# Nanobody substitutions against a thioredoxin family protein

The target is a thioredoxin family protein from Actinomycetes: MVQVLVLYFASCPNWPEAGRRVRHALDQVGHPETAVTFVPVETDAEAAALGLRGSPTITVDGEDLFPAVLPPAGLSCRIYPTTSGPAGVPDLPDLIAALRERARR

The starting nanobody, numbered sequentially along its chain: EVQLVESGGGLVQAGGSLRLSCAASGRLSGIYFIGWFRQAPGKERTFVARIMVRSGRTYYADSVKGRFTISRDNAKNTVYLQMNSLKPEDTAIYYCAAFLLYNDTSSKLYWGQGTQVTVSS

Backbone model:
């Protein structure tokens, strides 16, 4: 059973939408039983320890779901590339694809 | 409500080995990971290694891969860091950290007091 976390910095507004999309993606890839856990990150020490690389960061079993676009760890708002341009959350199709690829490991 | 106690630090020559221990006590249900972080003089605290308690998966900083091994004794609630082929650059205070998830919206990060590792050339 995998553990899925949404790490966030409260001043960045996108974490609730990220949570909704992650929930939707998990249901679609056949993991309705997997909880989405929200983790506030408030200090630089916490960001380093928990691996917040801009808010929101989505991890599966402690690993960033999008490692190819890792910004530095920090209390900042994360930008994800999408087909519609840069955005504060990943698109649902990208989340589904990343979760499916993670399951093959 | 969680206490972490590091031990095993000390002075060692380059190329040598040390094993650090982190004993966890208190209310331990819900541990997500236990890990090691280090802080060199004048630098920020950085990630060294962690072990995910549920899955057993381990993760390492690039600078220590192949030299350091993290392991856990579930029966004793103790996590070890075996450090081999030590370099002067590994000199730092080593901190144990435990991150606990209490529910979907409640969590806490605990730190130990730190143990000094000094690697002489």
């Amino acid at each position: 059973m995998v553990q899925v976390l949404v790490l966030y910095f409260a001043s960045c507004p996108n974490w609730p939408e990220a949570g909704r999309r992650v929930r939707h993606a998990l249901d679609q890839v056949g993991h309705p039983e997997t909880a989405v856990t929200f983790v506030p990150v408030e200090t630089d020490a916490e960001a380093a320890a928990l691996g917040l690389r801009g808010s929101p960061t989505i991890t599966v079993d402690g690993e960033d779901l999008f490692p190819a676009v890792l910004p530095p760890a920090g209390l900042s708002c994360r930008i994800y590339p999408t087909t519609s341009g840069p955005a504060g959350v990943p698109d649902l199709p990208d989340l589904i694809a990343a979760l499916r690829e993670r399951a093959r490991r | 409500e969680v206490q972490l106690v590091e031990s095993g630090g000390g002075l060692v020559q380059a190329g040598g080995s040390l094993r650090l221990s982190c004993a966890a006590s208190g209310r331990l249900s819900g541990i997500y990971f236990i890990g090691w972080f280090r802080q060199a003089p004048g630098k920020e605290r950085t990630f060294v290694a962690r072990i995910m308690v549920r899955s057993g998966r381990t993760y390492y900083a690039d600078s220590v891969k192949g030299r350091f091994t993290i392991s856990r004794d579930n029966a004793k609630n103790t996590v070890y860091l075996q450090m081999n082929s030590l370099k002067p650059e590994d000199t730092a205070i080593y901190y144990c950290a435990a991150f606990l998830l209490y529910n979907d919206t409640s969590s806490k990060l605990y730190w130990g007091q730190g143990t000094q590792v000094t690697v002489s050339s």

All structures here are computed, and every statement about binding comes from assessing those modelled interfaces rather than from measurement.

## Y32D, Y59R, S107I, L109A

This mutant is predicted to destabilize the complex strongly, so the starting design is the current lead. The binder docks differently. In CDR1, Y32 had packed against target Q3 and L5 and hydrogen-bonded to the G62 backbone, whereas D32 lies against target A49. In CDR2, position 59 trades target D61 and E63 for salt bridges with E42 and E46. CDR3 residues 107 and 109 also change partners, so no single cause stands out.

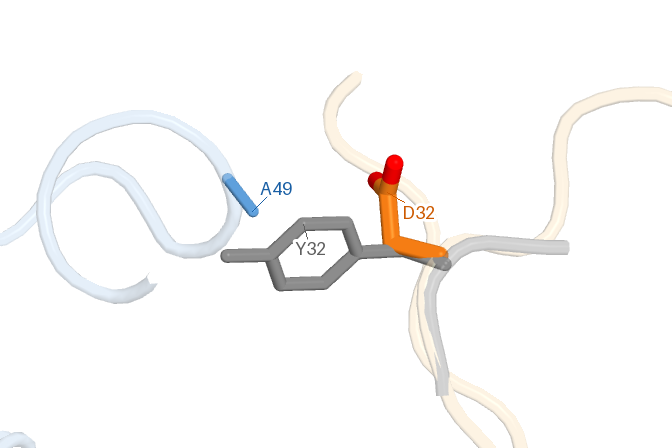
Y32D beside target A49, with the old side chain gray, the new one orange and the target blue. Here and below, any dashes link polar atoms that lie close in one sampled model; the description keeps to bonds found in a majority of the models.

## L101H, D104N

Together, these CDR3 substitutions are predicted to destabilize the complex severely. L101 had only grazed the target, but D104 made a backbone-to-backbone hydrogen bond with target F38. The pose changes, and neither new residue holds a contact. Asparagine could form the same backbone bond, so its loss probably reflects the altered placement.

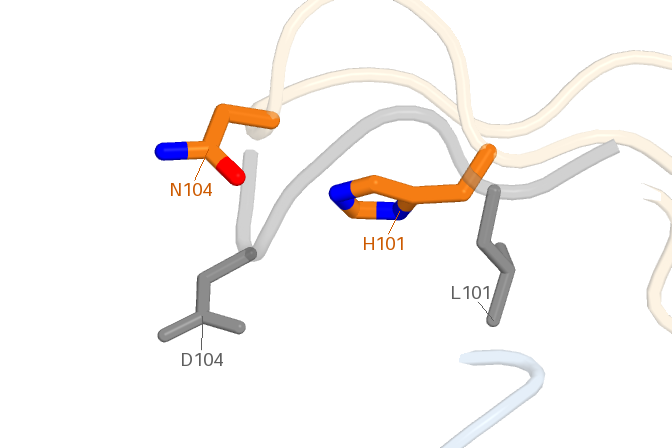
L101H and D104N, with no target residue near enough to draw.

## R54Y, Y59S, F99W, S107K

A large destabilization is predicted. In CDR3, W99 keeps the contacts of F99 with target V39 and L50 and adds E46. In CDR2, position 54 moves from target Q3 to M1, while S59, like K107 in CDR3, has no steady partner. The pose shifts, breaking the hydrogen bonds to the backbones of target G62 and F38, which may outweigh the added packing.

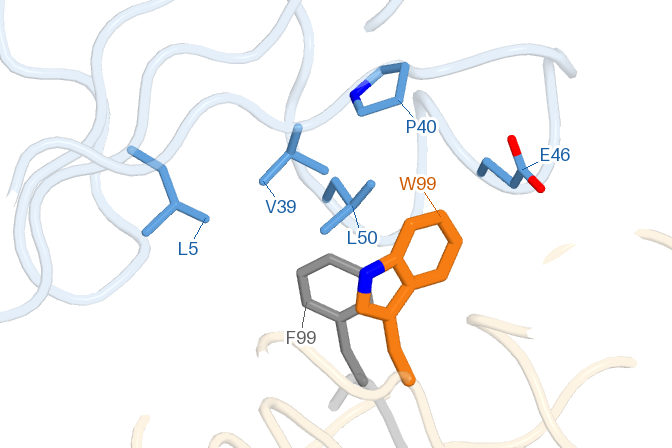
F99W with target L5, V39, P40, E46 and L50.

## I31V

I31V is predicted to leave the stability of the complex about the same and is not kept. Neither side chain at this CDR1 position makes a lasting target contact.

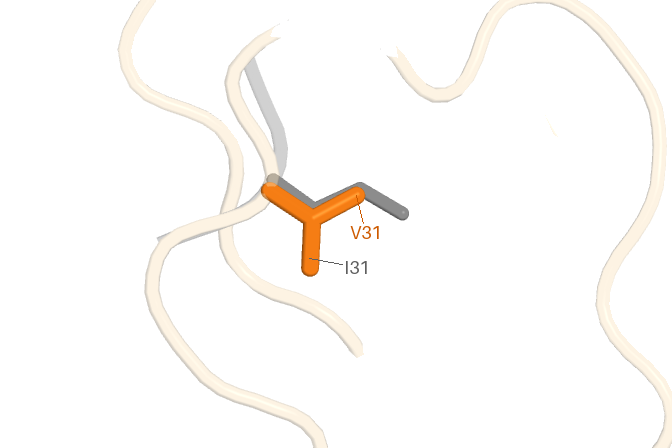
I31V, with no target residue in range.

## F99L

F99L is predicted to stabilize the complex and becomes the current lead. Leucine keeps this CDR3 position against target L50 but gives up V39. Meanwhile, target D61 gains a hydrogen bond from binder S55 and a salt bridge from binder R57. The smaller hydrophobic side chain may let CDR2 settle closer to the target.

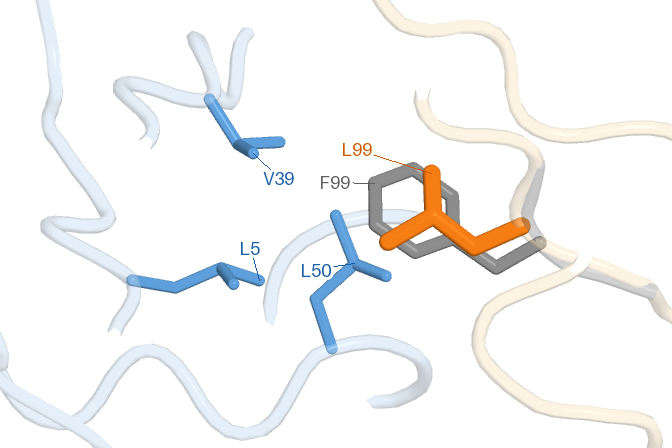
F99L with target L5, V39 and L50.

## N103F

The prediction for N103F is a much less stable complex. This CDR3 asparagine only brushed target T37, and the phenylalanine finds no steady partner. The pose shifts: binder framework residues F37 and F47 gain packing on the target's A45–A49 helical stretch, while binder M52 and S55 lose their hold around target D61. The effect seems indirect, perhaps through loop shape.

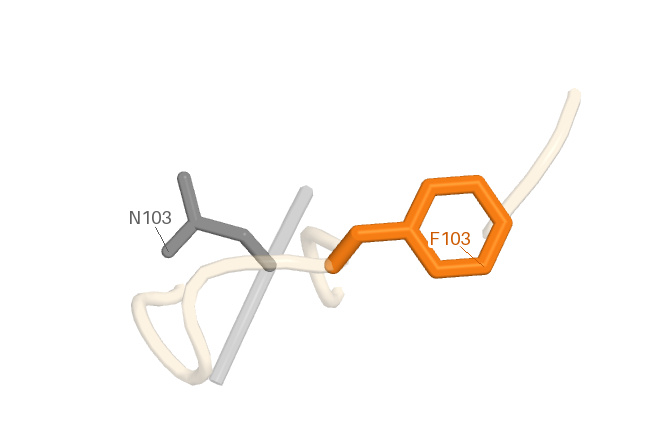
N103F, with no target residue close enough to show.

## S55T, L109R

This pair is predicted to stabilize the complex, and both substitutions enter the current lead. In CDR3, L109 merely packed against target E46. Arginine complements that acid with a salt bridge and also hydrogen-bonds to the target P40 backbone. In CDR2, T55 packs against target D61 where serine had hydrogen-bonded. Binder Y32, F37 and F47 gain packing, while M52 loses some and R57 loses its bridge to target D61. Neither substitution can be credited alone.

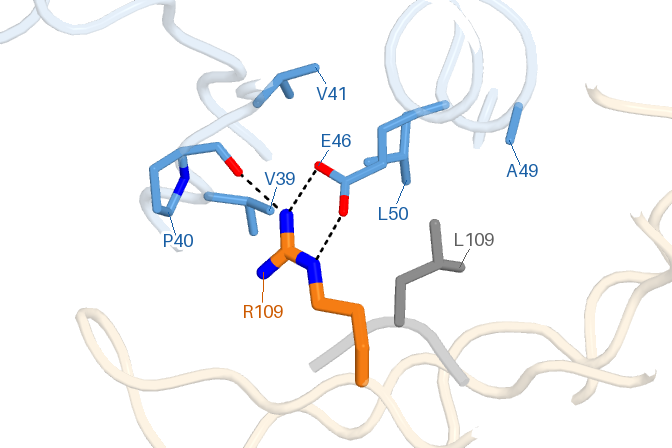
L109R among target V39, P40, V41, E46, A49 and L50.

## Y32R, M52G, L101Y, R109T

These four are predicted to destabilize the complex greatly. No reliable pose emerges, so only the former contacts are known. Y32 spanned target Q3, L5, L50 and G62, L101 rested on T37, R109 held P40 and E46, and M52 in CDR2 contributed little contact. Losing the well-connected tyrosine is one plausible cause.

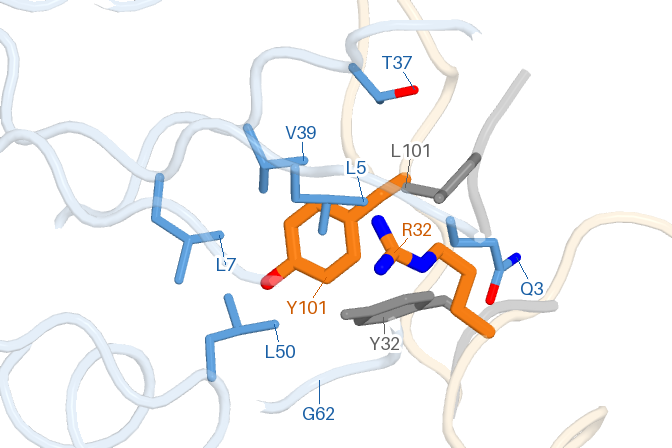
Y32R and L101Y with target Q3, L5, L7, T37, V39, L50 and G62.

## Y32S, R50Y

Strong destabilization is predicted, with no dependable binding position. Serine is too short to reproduce the packing of Y32. In CDR2, R50 had hydrogen-bonded to the backbones of target A49 and G62, a reach that a rigid tyrosine is unlikely to match. Either loss could be responsible.

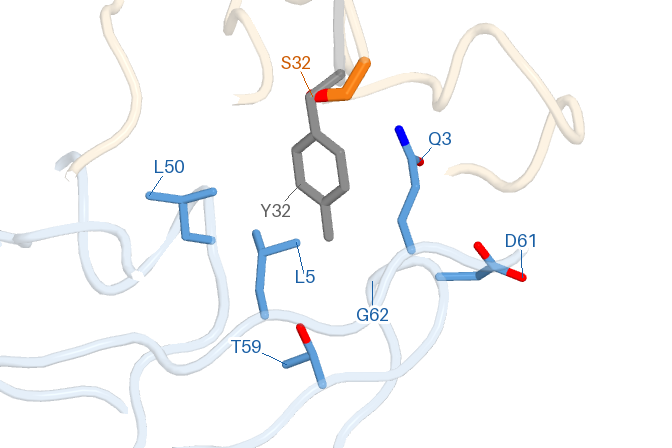
Y32S with target Q3, L5, L50, T59, D61 and G62.

## Y59G, L99R, L101H, S107D

The mutant is predicted to be far less stable in complex. L99 and L101 had packed on target L50 and T37, while Y59 and S107 made only glancing contacts. None of the replacements engages the target steadily, and the shifted pose separates binder Y32 and R50 from target G62. A charged residue at 99 is probably a poor partner for a leucine, though it is not isolated here.

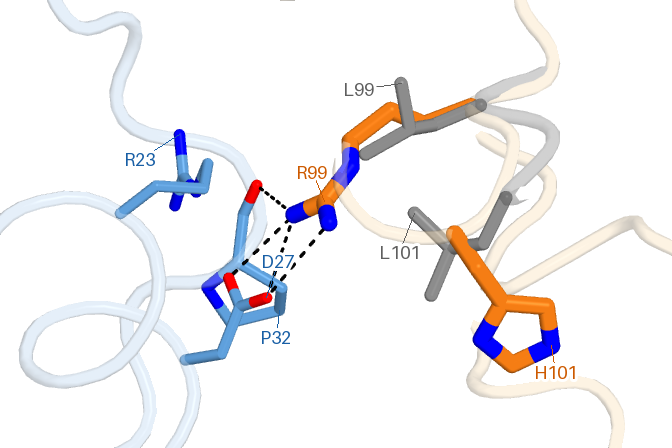
L99R and L101H with target R23, D27 and P32.

## M52L, R57G, D104V, T105I

This combination is predicted to stabilize the complex, and all four pass into the current lead. In CDR3, V104 retains the backbone bond to target F38 and adds packing on V36, a hydrophobic neighbor suited to valine. L52 and I105 remain marginal contacts. G57 gives up a salt bridge with target E63, and binder R50 loses its bond to G62, but binder F33 and F47 gain packing on target A49 and A45, respectively. The added nonpolar contact may explain the gain.

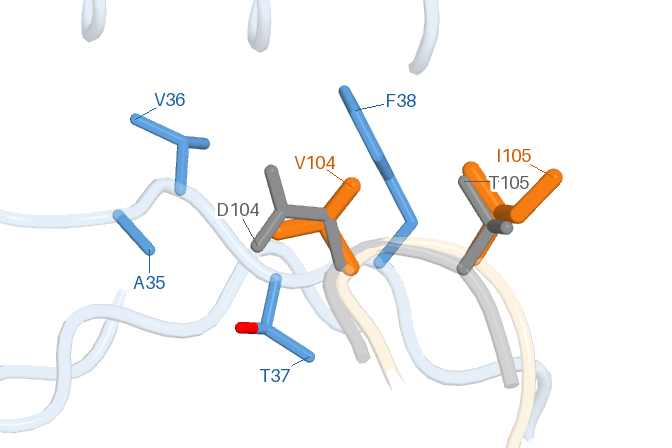
D104V and T105I alongside target A35, V36, T37 and F38.

## R50Y, T55F, V104P, S107G

Here the complex is predicted to be heavily destabilized, and the binder cannot be placed with confidence. R50 had held target A49, T55 touched D61, and S107 skimmed V39 and P40. Proline lacks a backbone NH and restricts the chain's shape, so it could disrupt the pairing of position 104 with target F38.

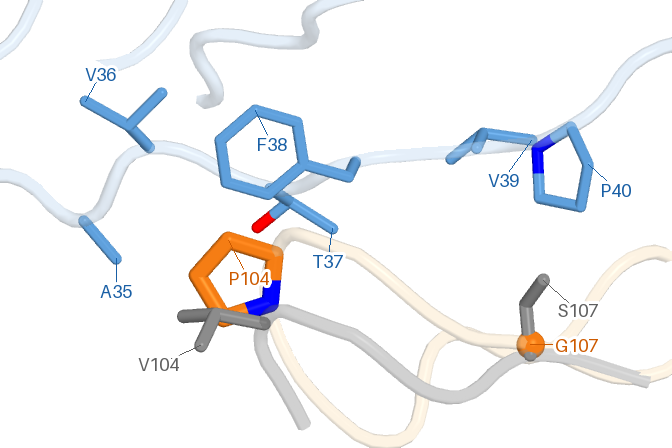
V104P and S107G beside target residues A35 through P40.

## Y102L

Predicted stability is essentially unchanged, and the current lead keeps its tyrosine. Although flanked by positions that approach the target, this CDR3 position makes no consistent contact with either side chain.

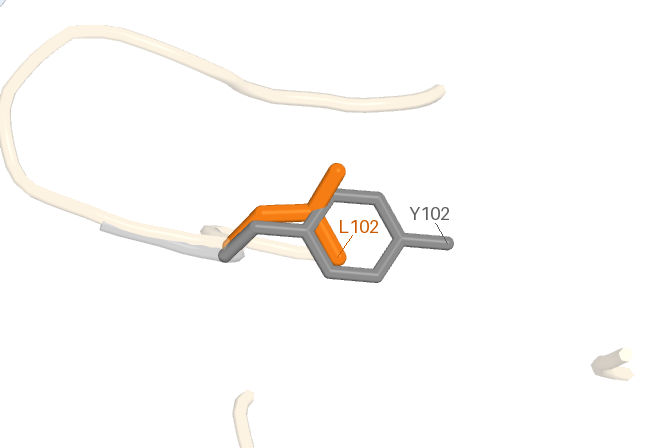
Y102L, with no target residue near enough to include.

## R109T

R109T is predicted neither to stabilize nor to destabilize the complex appreciably, so arginine stays. Threonine loses the hydrogen bond to target P40 and the salt bridge with E46, which it now only grazes. Those interactions therefore appear dispensable in this background, cautioning against crediting them for the earlier gain from S55T and L109R.

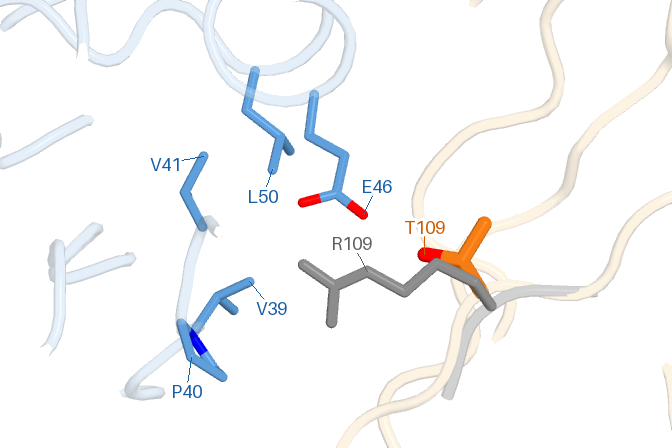
R109T with target V39, P40, V41, E46 and L50.

## Y32K, T55S, V104P, S107N

This set is predicted to destabilize the complex sharply and yields no trustworthy pose. Lysine removes the ring that spanned target Q3, L5 and L50, and proline again threatens the backbone bond to target F38. The changes at 55 and 107 are chemically milder, but their share is unknown.

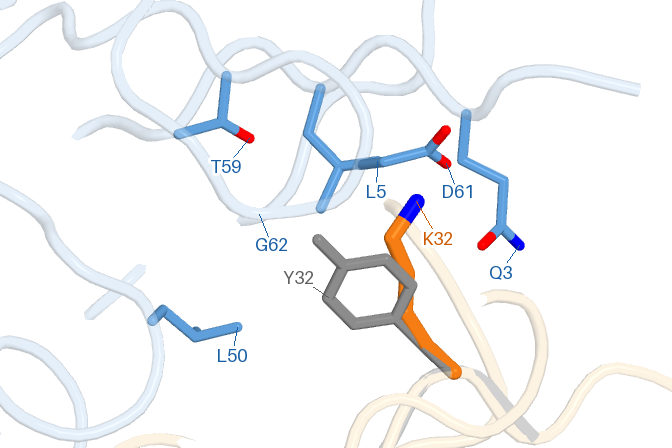
Y32K with target Q3, L5, L50, T59, D61 and G62.

## V104T

No meaningful change in stability is predicted, and valine is retained. Threonine has a similar branched shape and preserves both the packing on target V36 and the backbone bond to F38. Shape seems to matter more here than a fully nonpolar side chain.

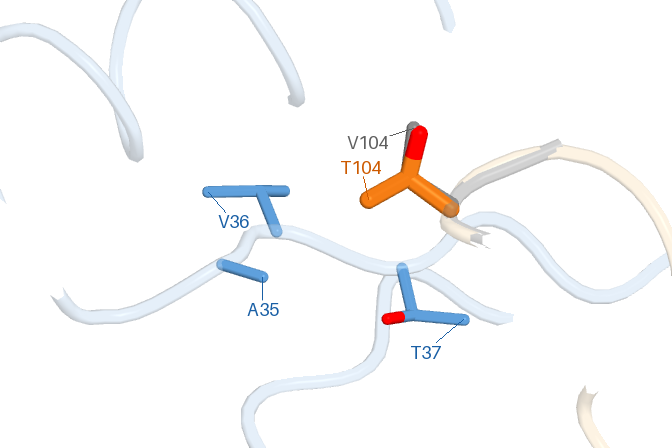
V104T with target A35, V36 and T37.

## T55R, R109D

The two substitutions are predicted to destabilize the complex substantially. R55 forms a salt bridge with target D61, but neighboring binder R54 loses its own bridge to D61 and its packing on target M1. D109 places a negative charge beside target E46. Since threonine is tolerated at 109, repulsion or the disturbance of R54 is a likelier cause than simply losing arginine.

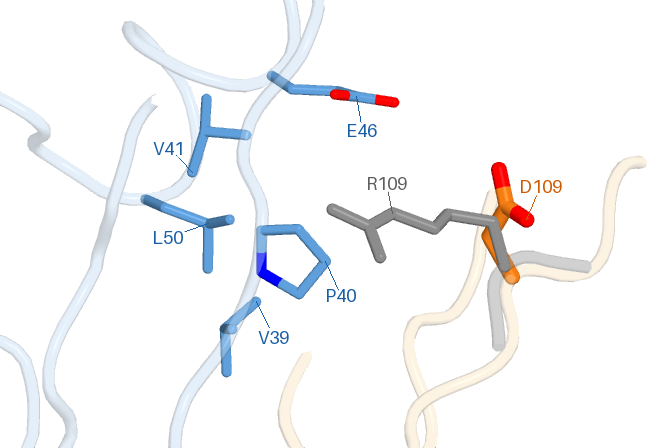
R109D with target V39, P40, V41, E46 and L50.

## V53W

V53W leaves the predicted stability roughly level and is not adopted. Neither residue at this CDR2 position engages the target steadily, so the extra bulk adds no lasting contact.

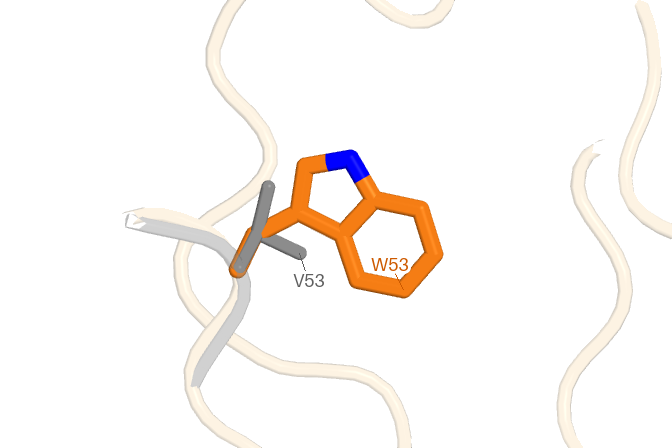
V53W, with no target residue within drawing distance.

## F33Y, L99Y, L101W, V104S

Major destabilization is predicted, and no convincing pose results. F33 in CDR1 had packed on target A49 and L50, while L99, L101 and V104 lay against target L50, T37 and V36. Three larger side chains may crowd this surface, and serine offers less packing, but their effects cannot be separated.

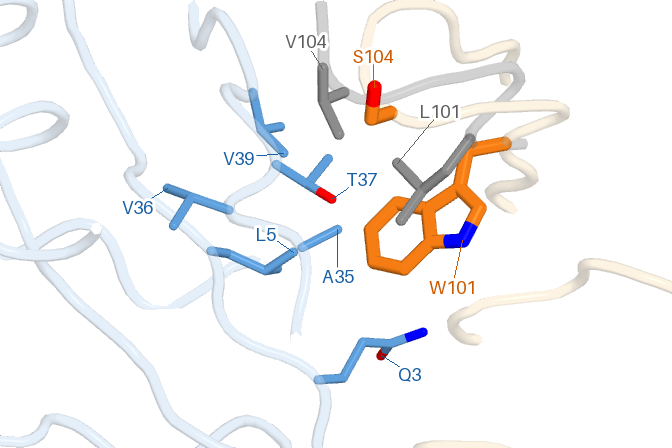
L101W and V104S with target Q3, L5, A35, V36, T37 and V39.

## What this target wants from a binder

The best design carries M52L, S55T, R57G, F99L, D104V, T105I and L109R. It is predicted to form a far more stable complex than the starting nanobody, with a confidently modelled interface.

Its sequence is: EVQLVESGGGLVQAGGSLRLSCAASGRLSGIYFIGWFRQAPGKERTFVARILVRTGGTYYADSVKGRFTISRDNAKNTVYLQMNSLKPEDTAIYYCAALLLYNVISSKRYWGQGTQVTVSS

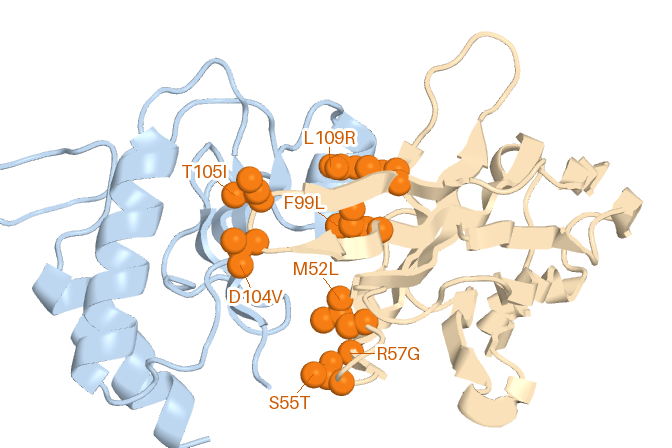
The final complex, with the target pale blue, the binder pale orange and the substituted side chains as orange spheres.

The predictions favor hydrophobic coverage of the target's A45–L50 helical stretch by binder F33, F37, F47 and L99, with leucine preferred over phenylalanine at 99. Binder Y32 links target L50 to Q3, L5 and the G62 backbone. Every mutant replacing it fares much worse, although always with other substitutions present.

Along the target's V36–F38 segment, the models favor binder L101 against T37 and a small branched residue, valine or threonine, at 104 with its backbone bond to F38 intact. In CDR2, R50 hydrogen-bonds to target A49, R54 holds target M1, Q3 and D61, and T55 packs on D61. Near target E46, binder position 109 accepts arginine or threonine.

The predictions argue against phenylalanine at binder position 103 and, from combined mutants only, against proline at 104, an acid at 109, tyrosine at 50, and bulky or charged residues at 99. The substitutions tried at binder positions 31, 53 and 102, which lack steady target contacts, bring no predicted benefit.